# An antibody Fv against a Chromatiaceae TonB-dependent receptor

A tryptophan on a β-strand is the most distinctive residue of this site on a TonB-dependent receptor from Chromatiaceae. Acidic and small polar side chains lie on the strands with it, and the loops add a proline, an alanine and a threonine.

The target sequence: MNTSTLIRIAAALLLAATLSNTQAASALQELAAADASFKYSAERDLWVQISAYDREGAPADLRTVEILEALNADGNETRVLERGLTDATGSFERKVRVPAATKQLTVRVGVLGITNTVTMNLDAGGTLTHTFE

The starting Fv: VH: DVQLQESGPSLVKPSQTLSLTCSVTGDSITSDDWSWIRKFPGNRLEYMGYVKRNGGADYNPSLKSRISITRDTSKNQYYLDLNSVTTEDTATYYCANRKLEYWGQGTLVTVSA VL: DIVLTQSPATLSVTPGNSVSLSCRASQSVFKNLHWYQQKSHESPRLLIKYADFLVSGIPSRFSGSGSGTDFTLSINSVETEDFGMYFCQQSVNSPLTFGGGTKLEIK

This is the structural model for those sequences.
């Protein structure tokens, strides 16, 4: 939460403290709306594009894909952000919504005999692409 | 800059083999899988099959007894052979990558006595 | 095979008006549904992938929506260059299949 947002929250709370009960309810509704807007602006959408090939070089269709993030600083707990299957072309593409501060995503594909896990660093770009092979 | 170009005869007699070539430029054919699609009169599109990165192929079951898709990595080309054609095989034939993102311009093949 | 049914077969529109084209799948394709445009004497051109992702270089007046079995391609303020055929295509199961197409023509 940046300094500008903290100032806006503080101003809304101060305004509510000087108002009647009806005016306070309105100010809290505006703060809730602003908080919701800030929360969405503090998150971003990524388009994750995955292609998978099996160890024989064929498109790996109907294979699991998991997109993961770490839940704590030690990285010993993870959360599945998206899960699905590759399609008939061996492809899995998904929009993934993450906190803007997120620095890495891990992708796993259910294909044996290849490197089936990748950790990708996130930058300001909106698209992440990886081919498992 | 990936470009695909179909080539081959525009007229084939019934019972013969229809043979087409797709030339790929701007990328190596070993970096993708490559498809053949046809469009019949009346705008019906049919996915015919593809050649895999491992050199094997996978075919639409409706064509499996008559179709062969192969490649030559040294020429950066892949091929369609469709055996025992009839007038019902008259169509515009397209080459494309597996995900159908890049298409050739198409070539009309007429099967007629 | 998964059958894709497009409607209407022909859609007549005056340029500047907006239109919606429908594609219905015989079973769920999830979001694995893609839209193509084909003008006369041209090859198909990918517009929308995975139901709603606008392909780079395609005008923003095109948009897609839907999941499962019912999908829509929308064109806001149709331009004269948009007339032609539109096809949906599923990638969830082999063989890949196409809809029968919608012809967009000038009214």

Numbering runs sequentially along each chain, with no antibody scheme. All structures are modelled, and the effect of each change is inferred from the predicted interface rather than measured. Each trial is compared with the template, the best design so far.

## The CDR3 loops and the target's D87–T89 turn

The first trial changes V to F at light position 92, where the valine only grazes target D87 and A88. Here the change raises predicted binding, and it enters the template. The ring rests on target L62, and its backbone hydrogen-bonds to that of A88, while light N32 and Y50 both pick up target D87. The likely benefit is a better-seated light chain around this turn.

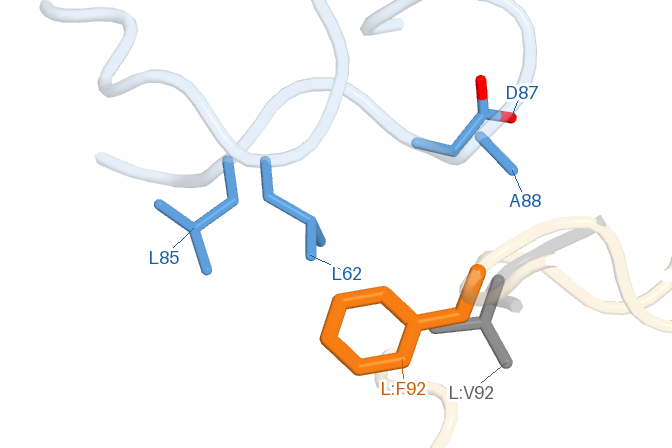
V to F at light 92 beside target L62, L85, D87 and A88, with the old side chain gray, the new one orange and the target blue. These views use one predicted model apiece and draw its polar contacts as dashes; the text goes by what most predictions agree on, which may be fewer bonds.

The next trial combines D to N at heavy 32, R to H at heavy 98 and N to L at light 93. Heavy D32 has no stable contact, heavy R98 bonds to the target's A88 backbone and lies against T89, and light N93 brushes target L62 and A88. Introducing these changes raises predicted affinity, and all are carried forward.

Light L93 now packs against target L62, a natural hydrophobic pairing. Heavy H98 keeps T89, and heavy N32 remains unengaged. Heavy R53 gains a hydrogen bond to target Y53, and heavy K99 trades its salt bridge with target E93 for hydrogen bonds to target S51 and S91. No single change can take the credit.

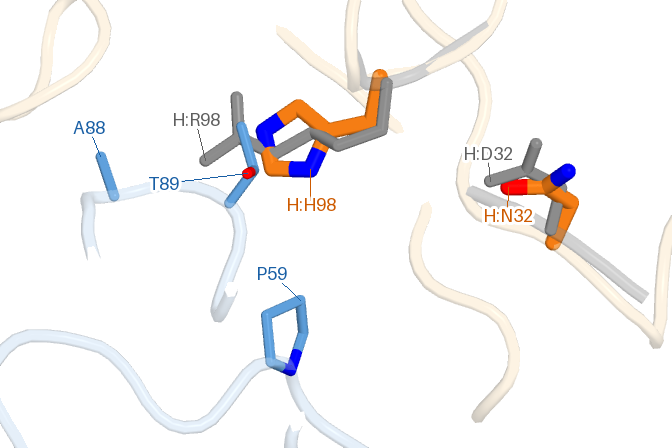
R to H at heavy 98 and D to N at heavy 32, with target P59, A88 and T89.

Then comes S to Y at light 91, whose serine hydrogen-bonds to target D87 and, backbone to backbone, to A88. Applied to the template, this change disfavors modelled binding. The tyrosine keeps the backbone bond and leans on A88 and T89, but the D87 bond goes, as does light N32's contact there. A short hydroxyl side chain probably fits this spot better than a ring.

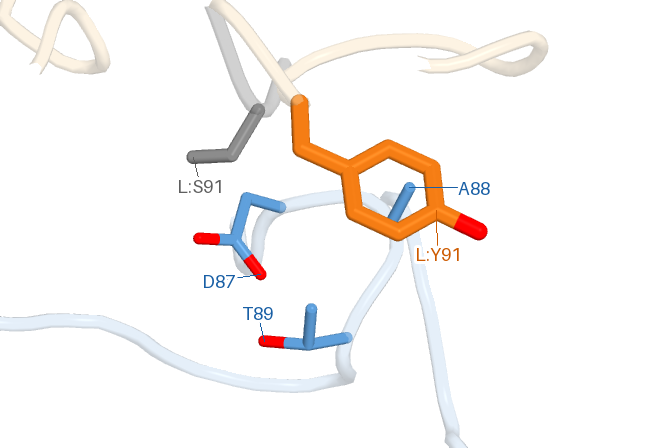
S to Y at light 91, with target D87, A88 and T89.

## The strand face and the turn beside it

Light Y50 lies against target W47 and E93 and hydrogen-bonds to D87. Changing Y to F at this position seems not to matter for predicted binding, so the template stands. The phenylalanine touches target S91 and E93 but loses D87 and W47, suggesting that the hydroxyl is dispensable.

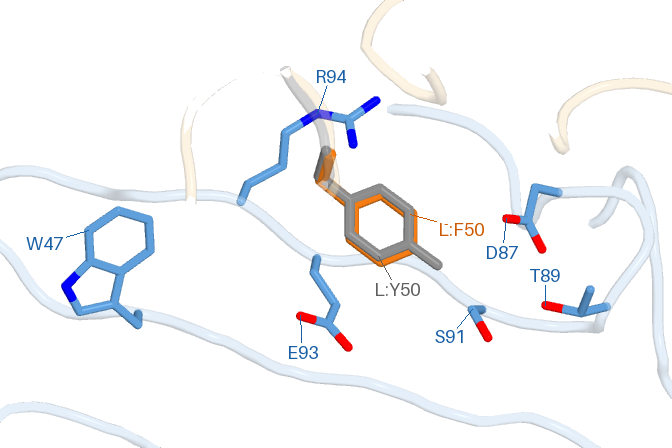
Y to F at light 50, with target W47, D87, S91 and E93.

The following trial changes H to M at heavy 98, K to Q at heavy 99 and S to W at light 91. Both heavy residues touch target T89, the lysine also bonds to target S51 and S91, and the light serine holds D87 and A88. Here predicted binding falls sharply. The model finds no reliable pose, so there are no contacts to interpret. Bulk at light 91 is a plausible culprit, given the tyrosine result, but it is not isolated.

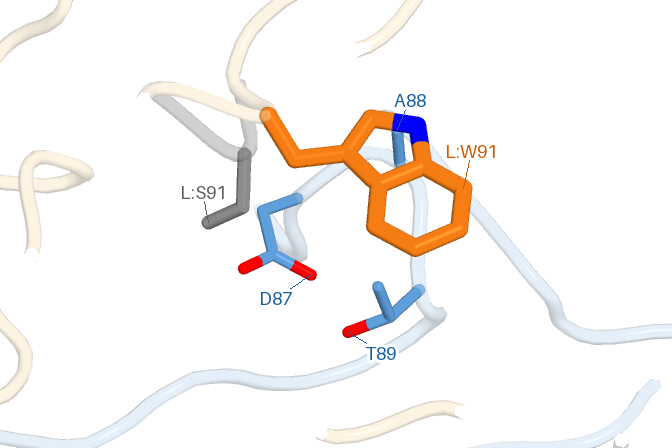
S to W at light 91, laid onto the template's pose, with target D87, A88 and T89.

In the template, light F92 covers target L62 and L85 and bonds to the A88 backbone. Introducing F to L at this position leaves predicted affinity about the same, and the phenylalanine stays. The leucine gives up the packing but preserves the backbone bond. That bond, which valine lacked, may matter more than the ring itself.

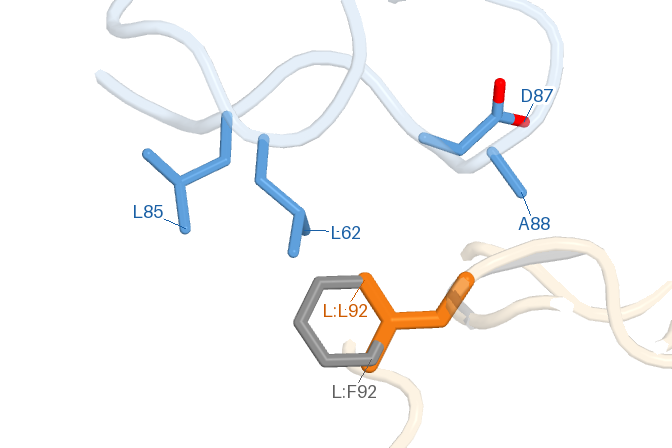
F to L at light 92, with target L62, L85, D87 and A88.

## The surfaces around target Y53 and P59

Next are D to E at heavy 33, R to S at heavy 53 and F to E at light 53. Heavy D33 and R53 both hydrogen-bond to target Y53; the aspartate also touches P59, and the arginine pairs with E133. Light F53 rests on target W47. Applied to the template, the set strongly disfavors modelled binding.

Heavy E33 still reaches Y53, but heavy S53 bonds only to the target's G57 backbone, and heavy Y50, K52 and N54 lose their packing on P59 and G57. Light E53 brings negative charge near target E93. The lost salt bridge, loosened packing and repulsion could all contribute.

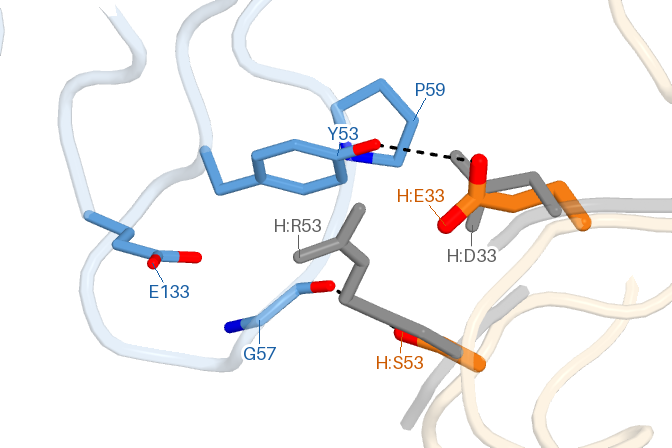
D to E at heavy 33 and R to S at heavy 53, with target Y53, G57, P59 and E133.

Heavy H98 lies against target T89. Changing H to L here seems neutral for predicted binding and is not kept. The leucine touches both T89 and P59, while heavy K99 swings from the target's serines back to E93. The position apparently needs no polar group.

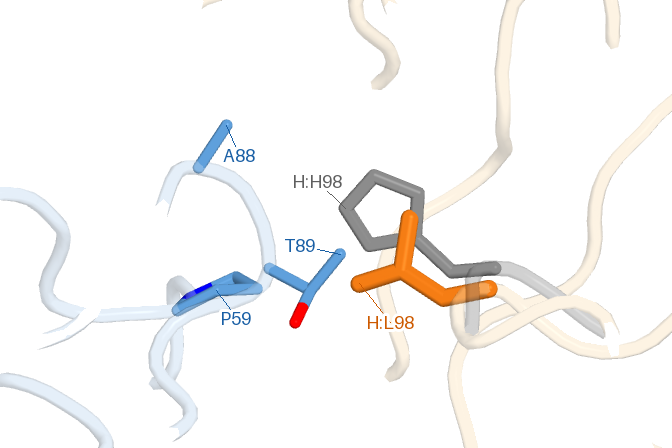
H to L at heavy 98, with target P59, A88 and T89.

## The light chain around target D87 and W47

This trial changes N to L at light 32, S to G at light 91 and L to G at light 96. The asparagine touches target D87, the serine bonds to D87 and A88, and the leucine skims A88. Here predicted binding drops steeply. Light L32 still meets D87 but offers the carboxylate no polar partner. Light G91 keeps only the backbone bond, light G96 has no lasting contact, and light F92 loses its bond to A88. Two glycines may also leave the loop too flexible.

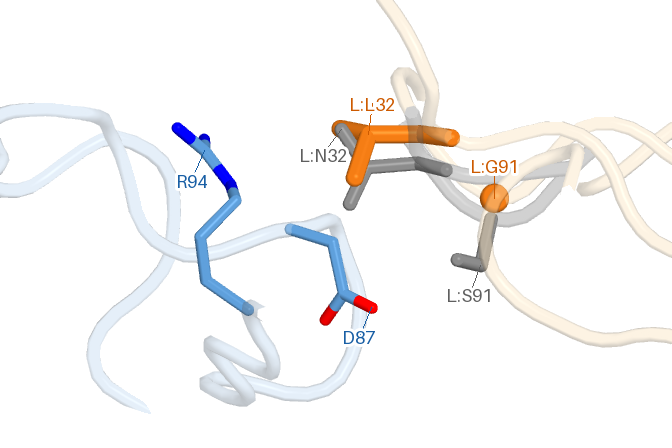
S to G at light 91 and N to L at light 32, with target D87 and R94.

Light F53 contacts only target W47. Introducing F to L at this position keeps predicted affinity roughly level, and the template is unchanged. The leucine reaches W47, E93, R94 and K95, although light Y50 loses W47 and heavy E101 approaches the like-charged E93. An aliphatic side chain seems to serve as well as a ring.

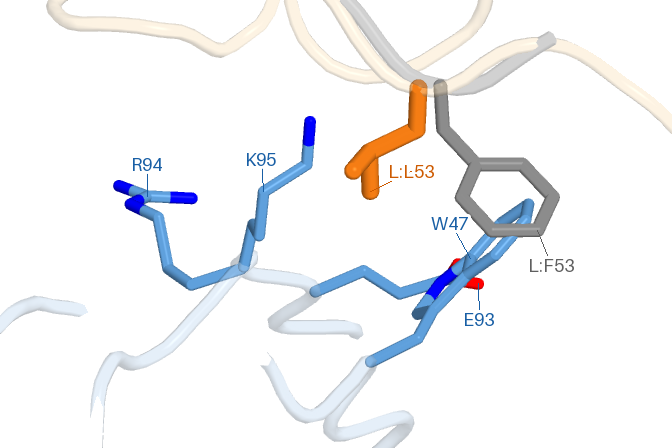
F to L at light 53, with target W47, E93, R94 and K95.

Another trial joins R to V at heavy 53, Y to L at light 50 and F to N at light 53. The arginine holds target Y53 and E133, both rings lie on target W47, and the tyrosine also meets D87 and E93. Applied to the template, these changes heavily disfavor predicted binding. No trustworthy pose emerges; weakening both chains' contacts at once is a possible reason.

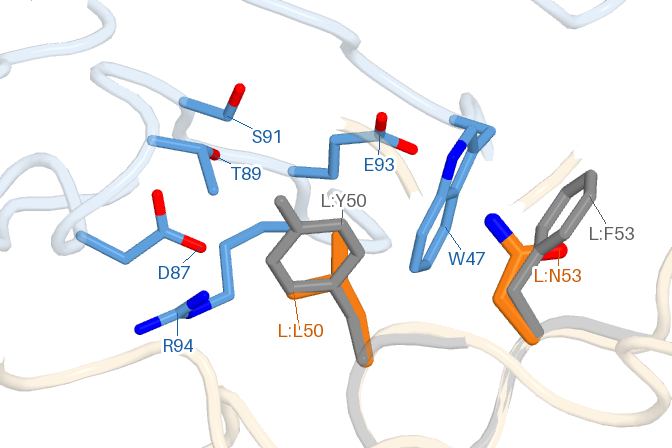
Y to L at light 50 and F to N at light 53, laid onto the template's pose, with target W47, D87 and E93.

## Both chains, from target Y53 to E93

Now D to N at heavy 33 accompanies Y to W at light 50 and L to I at light 93. The aspartate engages target Y53 and P59, the tyrosine W47, D87 and E93, and the leucine L62. The combination seems to hurt predicted binding. Light W50 spreads across the strand face and hydrogen-bonds to E93, but heavy N33 and R53 both lose their bonds to target Y53, and light I93 leaves L62. Those losses may outweigh the larger ring's contacts.

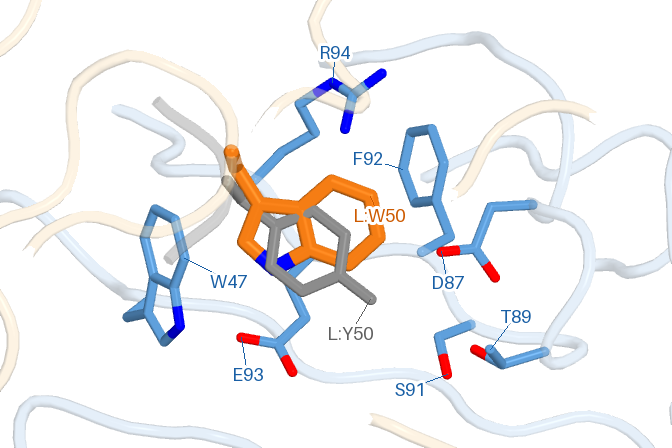
Y to W at light 50, with target W47, D87, S91, F92 and E93.

The next changes are Y to R at heavy 50, K to R at light 31 and Y to S at light 50. The old residues rest, respectively, on target P59, on R94, and on W47 and E93 with a bond to D87. Here modelled binding is much weaker. Heavy R50 leaves P59 for the A88 backbone, light R31 sits near the like-charged R94, and light S50 reaches only E93. The hydrogen bonds to target Y53 also vanish. Losing both rings probably costs packing, though the effects cannot be separated.

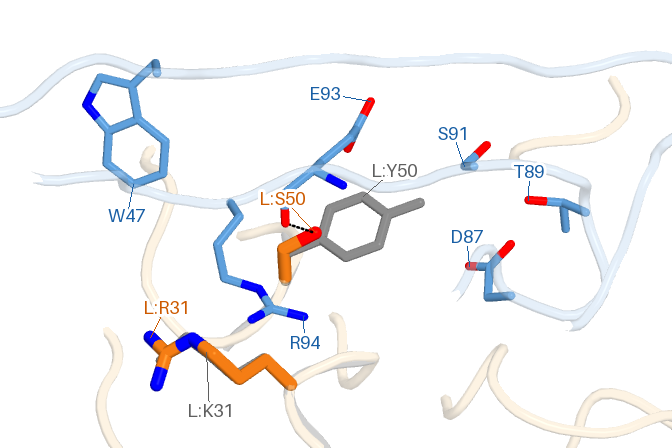
Y to S at light 50 and K to R at light 31, with target W47, D87, E93 and R94.

A further trial changes D to H at heavy 33, Y to R at light 50 and F to Y at light 53. The aspartate meets target Y53 and P59, both rings touch W47, and light Y50 also meets D87 and E93. Introducing this set lowers predicted affinity. Light R50 forms salt bridges with D87 and E93, and light Y53 retains W47. However, heavy H33 packs without hydrogen-bonding, and heavy R53 loses its bond to target Y53. Disruption on the heavy side again looks the likelier cause.

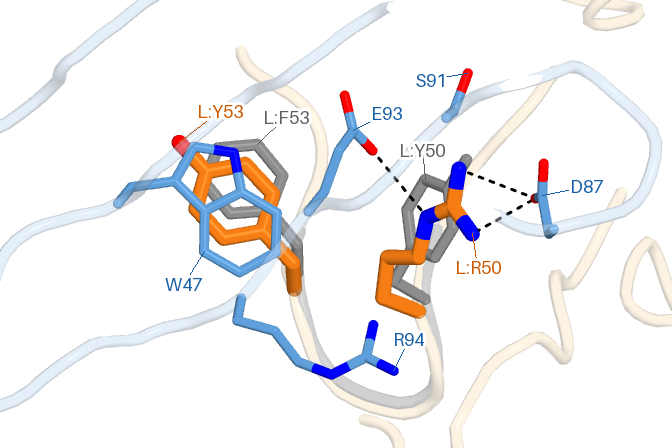
Y to R at light 50 and F to Y at light 53, with the old binder laid onto the new pose, beside target W47, D87 and E93.

Heavy K99 bonds to target S51 and S91 and lies against T89. Applied to the template, K to R at this position is neutral for predicted binding and is not adopted. Arginine makes the same contacts, so either long, basic hydrogen-bond donor appears to suit.

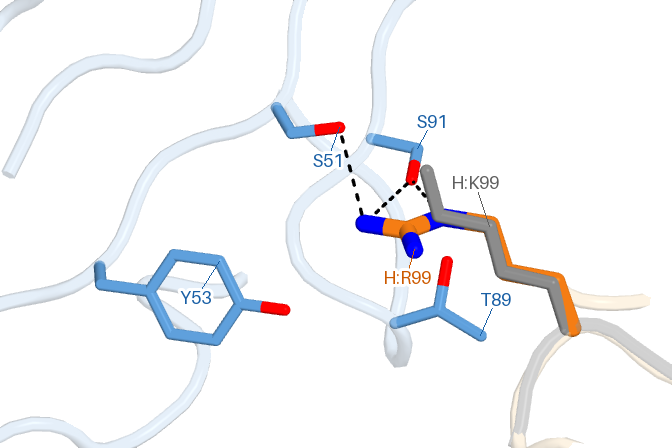
K to R at heavy 99, with target S51, Y53, T89 and S91.

## The whole interface

The best design comes from the second trial, carrying V to F at light 92, N to L at light 93, D to N at heavy 32 and R to H at heavy 98. Its interface is confidently modelled, and it is predicted to bind far better than the start.

Its sequence: VH: DVQLQESGPSLVKPSQTLSLTCSVTGDSITSNDWSWIRKFPGNRLEYMGYVKRNGGADYNPSLKSRISITRDTSKNQYYLDLNSVTTEDTATYYCANHKLEYWGQGTLVTVSA VL: DIVLTQSPATLSVTPGNSVSLSCRASQSVFKNLHWYQQKSHESPRLLIKYADFLVSGIPSRFSGSGSGTDFTLSINSVETEDFGMYFCQQSFLSPLTFGGGTKLEIK

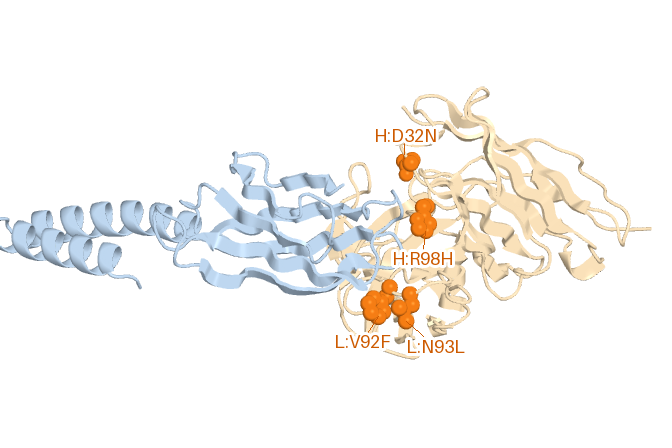
The final complex, target pale blue and binder pale orange, with side chains that differ from the start as orange spheres.

The predictions favor a light CDR3 seated on the target's D87–T89 turn: serine at 91 for D87, phenylalanine or leucine at 92 with its backbone bonded to A88, and leucine at 93 against L62. Near target W47, they favor tyrosine or phenylalanine at light 50 and phenylalanine or leucine at light 53. On the heavy chain, histidine or leucine at 98 and lysine or arginine at 99 suit T89 and the nearby serines.

On the weaker evidence of combined changes, they also favor keeping heavy D33 and R53 around target Y53 and E133, and heavy Y50 on P59. They argue against bulk at light 91 and, less certainly, against glycines in that loop, an acid facing target E93, or extra contacts gained at the expense of the hydrogen bonds to target Y53.